The target is a DUF427 domain-containing protein: MPIARATIDDIVLAESPTWETVEGNVYFPPTAIQDKSLFVPTDLSTYCPWKGDAAYYSVVIGEKTIPNAAWYYPKPYDAASNIKDHVAFYTNKVNVSVEE

The starting binder is a nanobody (VHH) of 125 residues: QVQLVESGGGLVQAGGSLRLSCAASGSISRFDLMGWYRQAPGKQRELVAAIFRSGSTIYADSVKGRFTISRGNAKNTVYLQMNSLSVEDTAVYYCAAFIRVFDRSLGVKVYDDYWGQGTQVTVSS

Predicted structure:
């Protein structure tokens, strides 16, 4: 059974047997987030013309802060409704893997 | 420096059709996608249809099967064919084009956007 996992060092940020893949990014359902206290909302917003406005989290582990490491779409357009509130991570900042 | 000019809007009776055109001042092949958006009074602007560089298309659920986006690269034009129009389709329709770029200050890829002035579509019952 495949499992998607997002980690920093040995800390699991998200883990789920279900996810969406859009434009090569793994989008974790909101229920897959292990410890929401590690995710700190930021003021960054970016616009995707077919997904809508993305909001961002920094990830904080101990005294380490990885700025704007994750994004999600709280109010996506219809074509991206399958990823509403799903969390994706920049893979140059967070290890994202799918284990078969 | 890209300018987008919409045309083809107007008044049409319910059940009718309109074809919107968006003429770009330069080559549209440089854009990662182009799209049509609409804004009705008191509502937020919403995506109607988009066409990617690859030719793939997406549509809002409310227009699927009735609207078709297409492009004619030789004329630097994108079209929106709107069939089976209803009063709920009344809005200002905007053409937009997007290029994905790296924003050095943010450290992420964002979209540069170019927008037309809009063309009114009014559907009468």

The site centers on the target's stretch from L44 to W50, where a strand carrying T46, Y47 and C48 runs into a loop carrying P49 and W50. The binder's L33 (CDR1), F98 and Y111 (both CDR3) gather around P49, and its framework Y37 hydrogen-bonds to that proline's backbone. Its L47 (framework), F52 and I58 (both CDR2) lie against W50.

Residues are numbered sequentially along each chain, not by an antibody scheme. All structures and binding changes here are computational predictions, not observations. Each mutant is made from the running best, which at first is the starting binder.

Does I58L+V110T improve binding to the target? No, predicted binding gets worse. Leucine at 58 keeps isoleucine's contacts with the target's W50 and A79. In CDR3, V110 rests on the target's T46, whereas the more polar threonine only grazes T46 and Y47. That looser fit may be the cost, and a new contact between the binder's Y37 and the target's Y77 does not rescue the mutant.

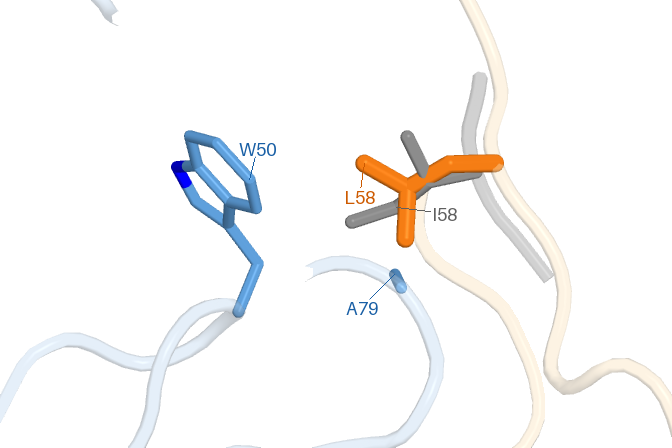
I58L beside the target's W50 and A79, with the old side chain in gray, the new one in orange and target residues in blue. Dashes in these pictures mark polar contacts in a single prediction; the text follows the consensus of the predictions, so the two can differ.

Would you expect G107D+V110E to help this binder engage the target? No, it is expected to hinder engagement. Position 107 in CDR3 has no lasting target contact as either glycine or aspartate, while glutamate at 110 gives up valine's contact with T46. The mutant thus adds two negative charges that find no partner and loses a small nonpolar contact.

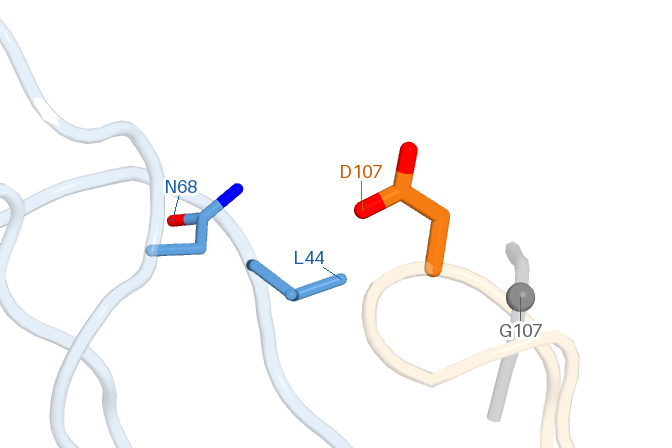
G107D with the target's L44 and N68, the old binder laid onto the new pose.

Is F98M+L106V+Y111W something I'd regret ordering, binding-wise? Probably; predicted binding is far worse. In the running best, F98 lies against the target's Y47 and P49, L106 against L44, and Y111 against C48 and P49. These CDR3 mutations remove one ring, shorten a side chain and enlarge another ring. The mutant cannot be placed reliably on the target, and the three effects cannot be separated.

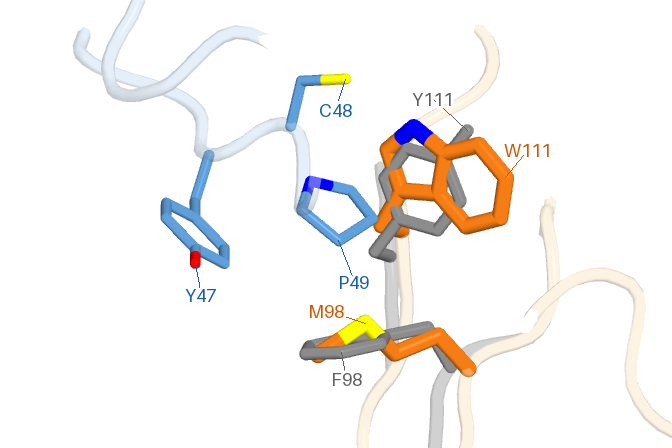
Y111W and F98M beside the target's Y47, C48 and P49.

Which bin does I58Y+V108F+Y111V belong in: stronger binder, weaker binder or no change? Weaker binder, by a wide predicted margin. Large rings replace I58, which touches the target's W50 and A79, and CDR3's V108, which touches its Y90. Meanwhile position 111 loses the ring that covers C48 and P49. No dependable complex emerges, so crowding at the first two sites and a gap at the third are only possibilities.

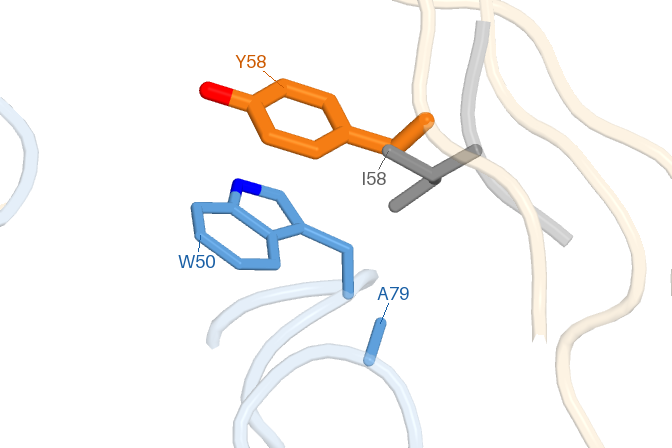
I58Y beside the target's W50 and A79.

Which binds the target more strongly, R100W or the running best? The running best, according to the prediction. R100 in CDR3 just brushes the target's E23, and tryptophan makes no persistent contact in its place. Even a loosely placed positive charge may be useful near that acidic residue.

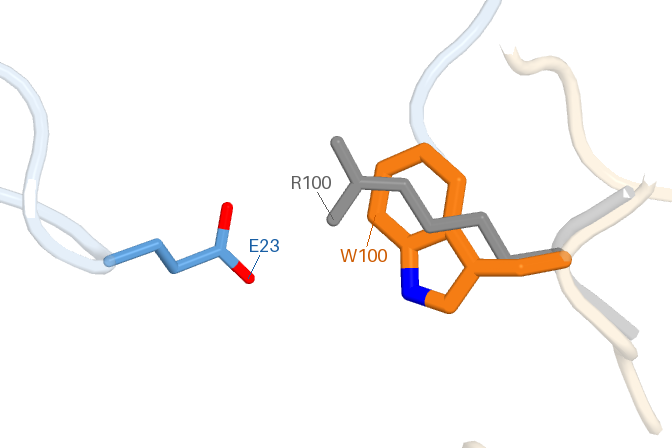
R100W with the target's E23.

Does F52H+I58V improve binding to the target? No, it makes modelled binding far worse. Both original CDR2 residues press against the target's W50, and I58 also reaches A79. Histidine is more polar than phenylalanine and valine is shorter than isoleucine, so together they may cover the tryptophan poorly, though the mutant's position is too uncertain to tell.

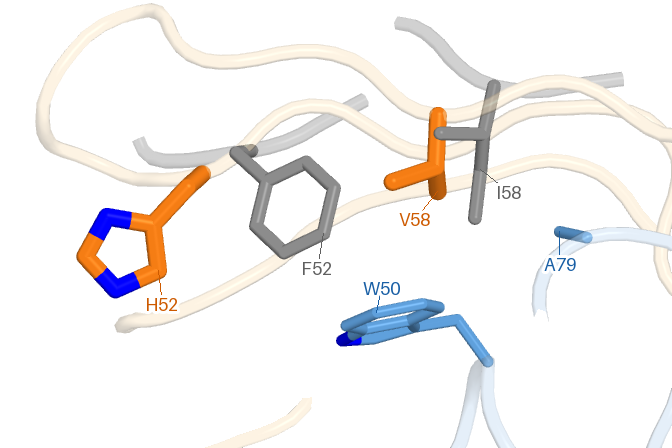
I58V and F52H beside the target's W50 and A79.

Would you expect L33F to help the binder engage the target? No, it is predicted to hinder engagement severely. L33 sits against the target's P49, and with phenylalanine there the binder has no convincing placement. Since this is the only mutation, a reasonable inference is that the space beside P49 is too tight for the larger ring.

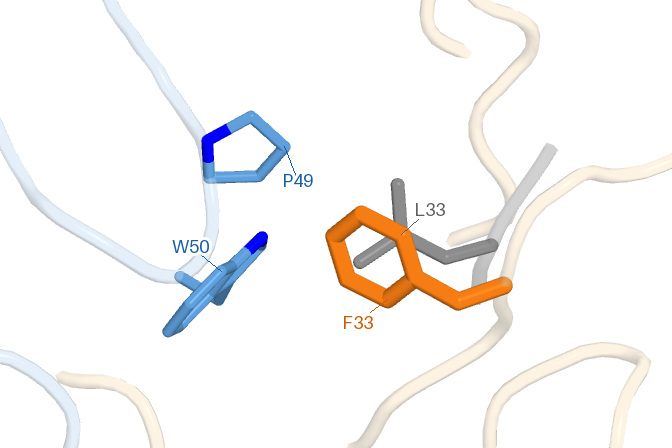
L33F beside the target's P49 and W50.

Would I regret ordering F52E+Y111P? Probably; computed binding falls a long way. The mutations remove the binder's rings from the target's W50 and from its C48 and P49, and the new contacts cannot be trusted. Glutamate is costly to bury against a tryptophan, while proline restricts the CDR3 backbone, so either could be responsible.

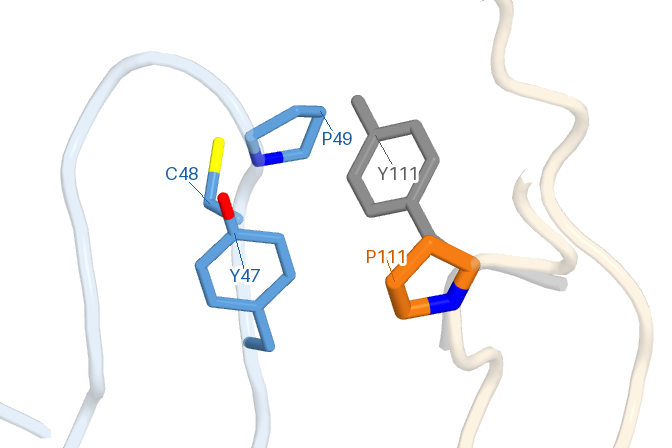
Y111P beside the target's Y47, C48 and P49.

Does Y111M sort as a stronger binder, a weaker binder or no change? A much weaker binder, in the prediction. Tyrosine offers a broad, flat face to the target's C48 and P49, and with methionine no clear binding arrangement is found. Hydrophobic character alone seems insufficient here, which suggests that tyrosine's shape matters.

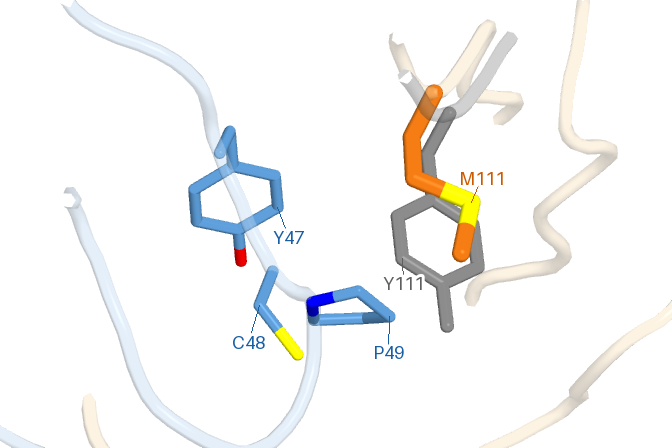
Y111M beside the target's Y47, C48 and P49.

How does I58F+V110I+Y111I rank against the running best? The running best is predicted to bind far more strongly. The mutant adds bulk where I58 meets the target's W50 and A79 and where V110 meets T46, and it takes the ring off C48 and P49. How it would dock is unclear. Given Y111M, losing the tyrosine could be enough, although the other mutations may contribute.

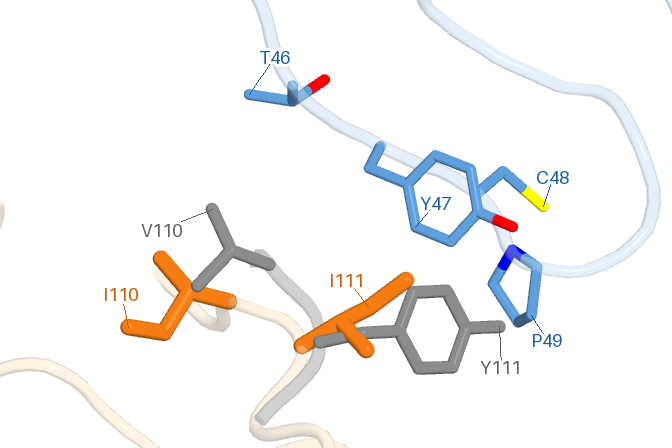
Y111I and V110I with the target's T46, Y47, C48 and P49, the mutant laid onto the earlier design's pose.

Does F98W+V108F improve binding to the target? No, predicted binding is far worse. Both mutations enlarge side chains that already touch the target, F98 at Y47 and P49, and V108 at Y90. Overfilling is a plausible cause, but there is no reliable structure to show where.

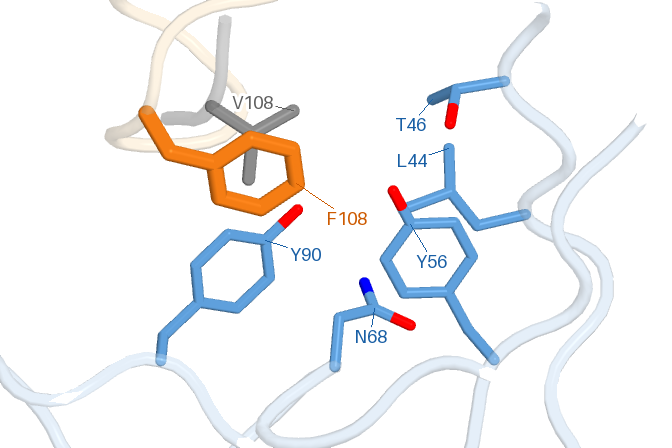
V108F among the target's L44, T46, Y56, N68 and Y90.

Would you expect F98W alone to help engagement? No, the model has it hindering engagement badly. Even with V108 intact, the binder loses its well-defined seat on the target, so F98W would suffice to explain the previous result. Tryptophan is still aromatic, but its double ring probably does not fit where phenylalanine meets the target's Y47 and P49.

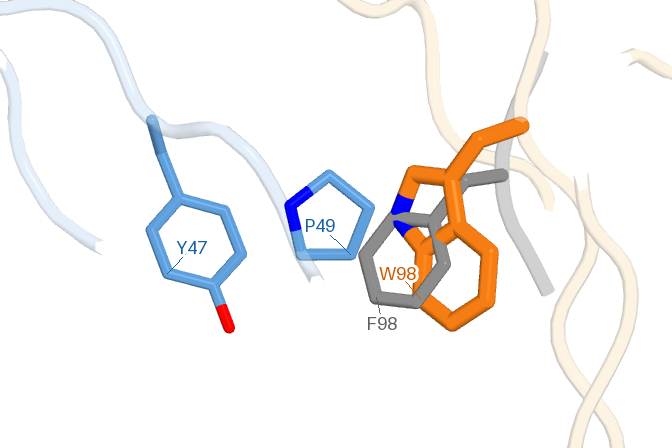
F98W beside the target's Y47 and P49.

Is K109P+D113G something I'd regret ordering? No, it improves predicted binding. Neither CDR3 position holds a target contact before or after. The binder's Y37 gains one with the target's Y77, but it does so in I58L+V110T too, so contacts do not explain the gain. A rigid proline and a flexible glycine may help the loop take its bound shape. This mutant becomes the running best, and both mutations carry forward.

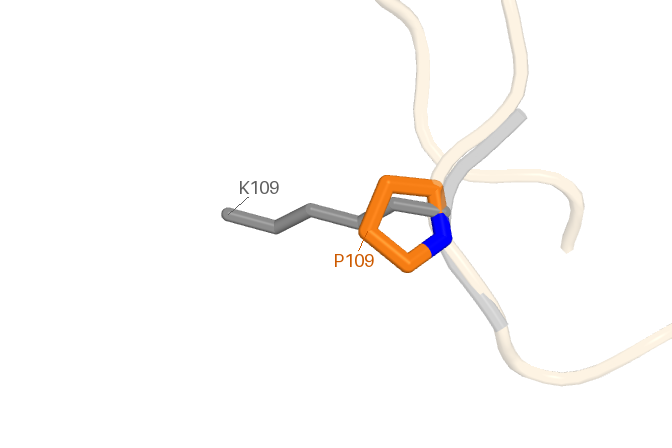
K109P, with no target residue close enough to be drawn.

Where does F98I fall: stronger binder, weaker binder or no change? Weaker binder, and the computed drop is large. A branched aliphatic side chain replaces the flat ring against the target's Y47 and P49, leaving the binder's placement in doubt. Taken with F98W, this suggests that the position needs both the size and the shape of phenylalanine.

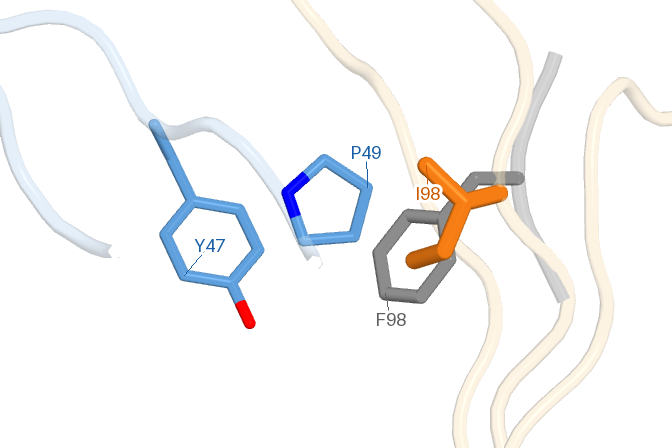
F98I with the target's Y47 and P49, the mutant laid onto the earlier design's pose.

Which binds more strongly, I58Y+V108M or the running best? The running best, by a large predicted margin. There, I58 now touches only the target's W50, and V108 still touches Y90. Both replacements are longer, and the model settles on no trustworthy complex. Extra bulk may be unwelcome, but neither position has been enlarged on its own.

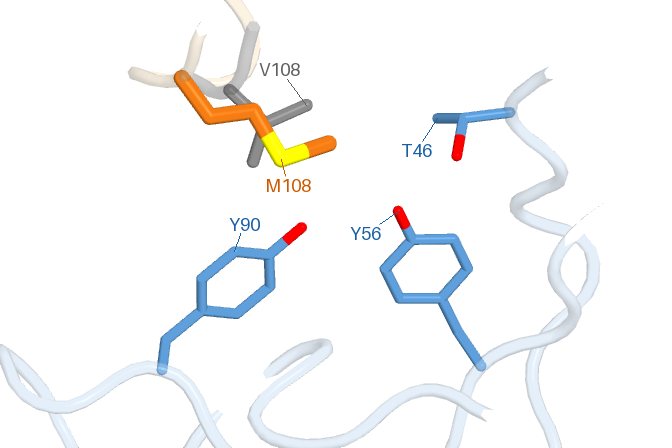
V108M beside the target's T46, Y56 and Y90.

Does L33I+F52L+G107D improve binding to the target? Yes, it is predicted to. I33 keeps the contact with the target's P49, while L52 only skims W50 and E23, a lighter touch than phenylalanine has on W50. D107 forms a salt bridge and a backbone hydrogen bond with the target's K93, where glycine has no partner, and the binder's P109 now rests on Y90.

The charge pair is an attractive explanation, though no mutant isolates it. The same aspartate finds no partner in G107D+V110E, so its value probably depends on the surrounding residues. All three mutations join the running best.

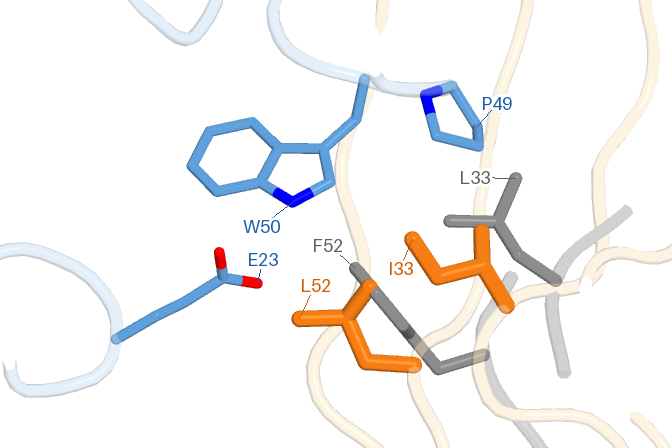
L33I and F52L beside the target's E23, P49 and W50.

Would you expect P109E+Y111H to help engagement? No, predicted engagement is far poorer. Glutamate at 109 loses proline's contact with the target's Y90 and hardly reaches T46. Histidine at 111 stays on C48 and P49 and adds a hydrogen bond to the backbone of Y47, while the binder's R100 gains a salt bridge with E23. These polar gains apparently cannot repay the loss of proline's packing and rigidity, tyrosine's larger face, or both.

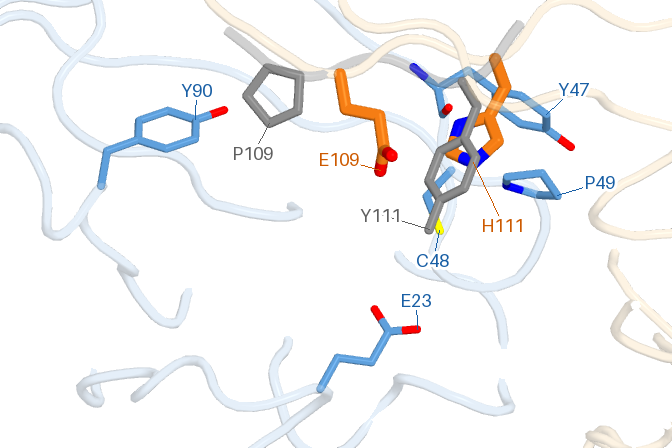
Y111H and P109E with the target's E23, Y47, C48, P49 and Y90.

Would I regret ordering I58V, binding-wise? No, modelled binding improves, and the mutant becomes the running best. I58 touches only the target's W50, whereas valine touches both W50 and A79, perhaps because the shorter side chain lets CDR2 settle closer. The poor result for F52H+I58V may therefore reflect the histidine or the different background.

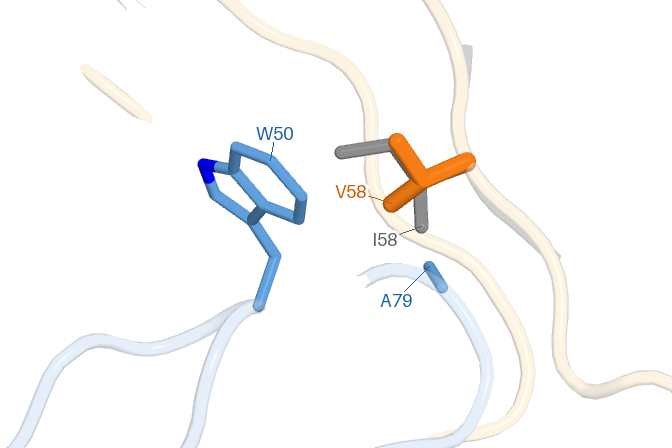
I58V beside the target's W50 and A79.

Which design is best overall? It is the starting binder with L33I+F52L+I58V+G107D+K109P+D113G, which is predicted to bind far better than the start and has a confidently modelled interface.

Its sequence is: QVQLVESGGGLVQAGGSLRLSCAASGSISRFDIMGWYRQAPGKQRELVAAILRSGSTVYADSVKGRFTISRGNAKNTVYLQMNSLSVEDTAVYYCAAFIRVFDRSLDVPVYDGYWGQGTQVTVSS

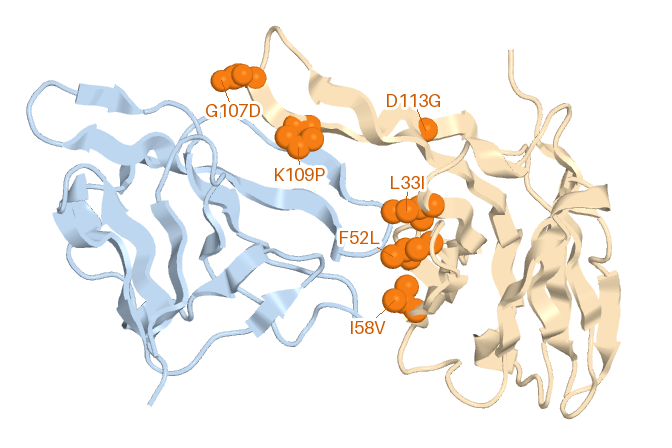
The whole final complex, with the target in pale blue, the binder in pale orange and the side chains that differ from the start as orange spheres.

What does this target want from a binder? The predictions favor a closely fitted, largely nonpolar surface around its P49 and W50. At P49, that means keeping the binder's F98 and Y111, since every mutant that replaces either fares far worse, along with leucine or isoleucine at 33. At W50, they favor the binder's L47 and a compact valine at 58, with leucine tolerated at 52 in the best design. The framework's Y37 and D61 supply hydrogen bonds to the target's P49 and D78, although D61 also brings like charges together. None of these framework residues is tested by mutation.

Along CDR3, the favored design lays nonpolar L106, V108 and P109 over the target's L44 and Y90 and sets an acidic D107 against K93. It also keeps R100 and V110 and has glycine at 113. The predictions argue against larger rings at 33 and 98 and, less certainly because those mutations come in groups, against extra bulk at 58 and 108 or polar residues at 52 and 110. Overall, they favor preserving the rings around P49 and making modest changes nearby, even over a mutant that offers additional polar bonds.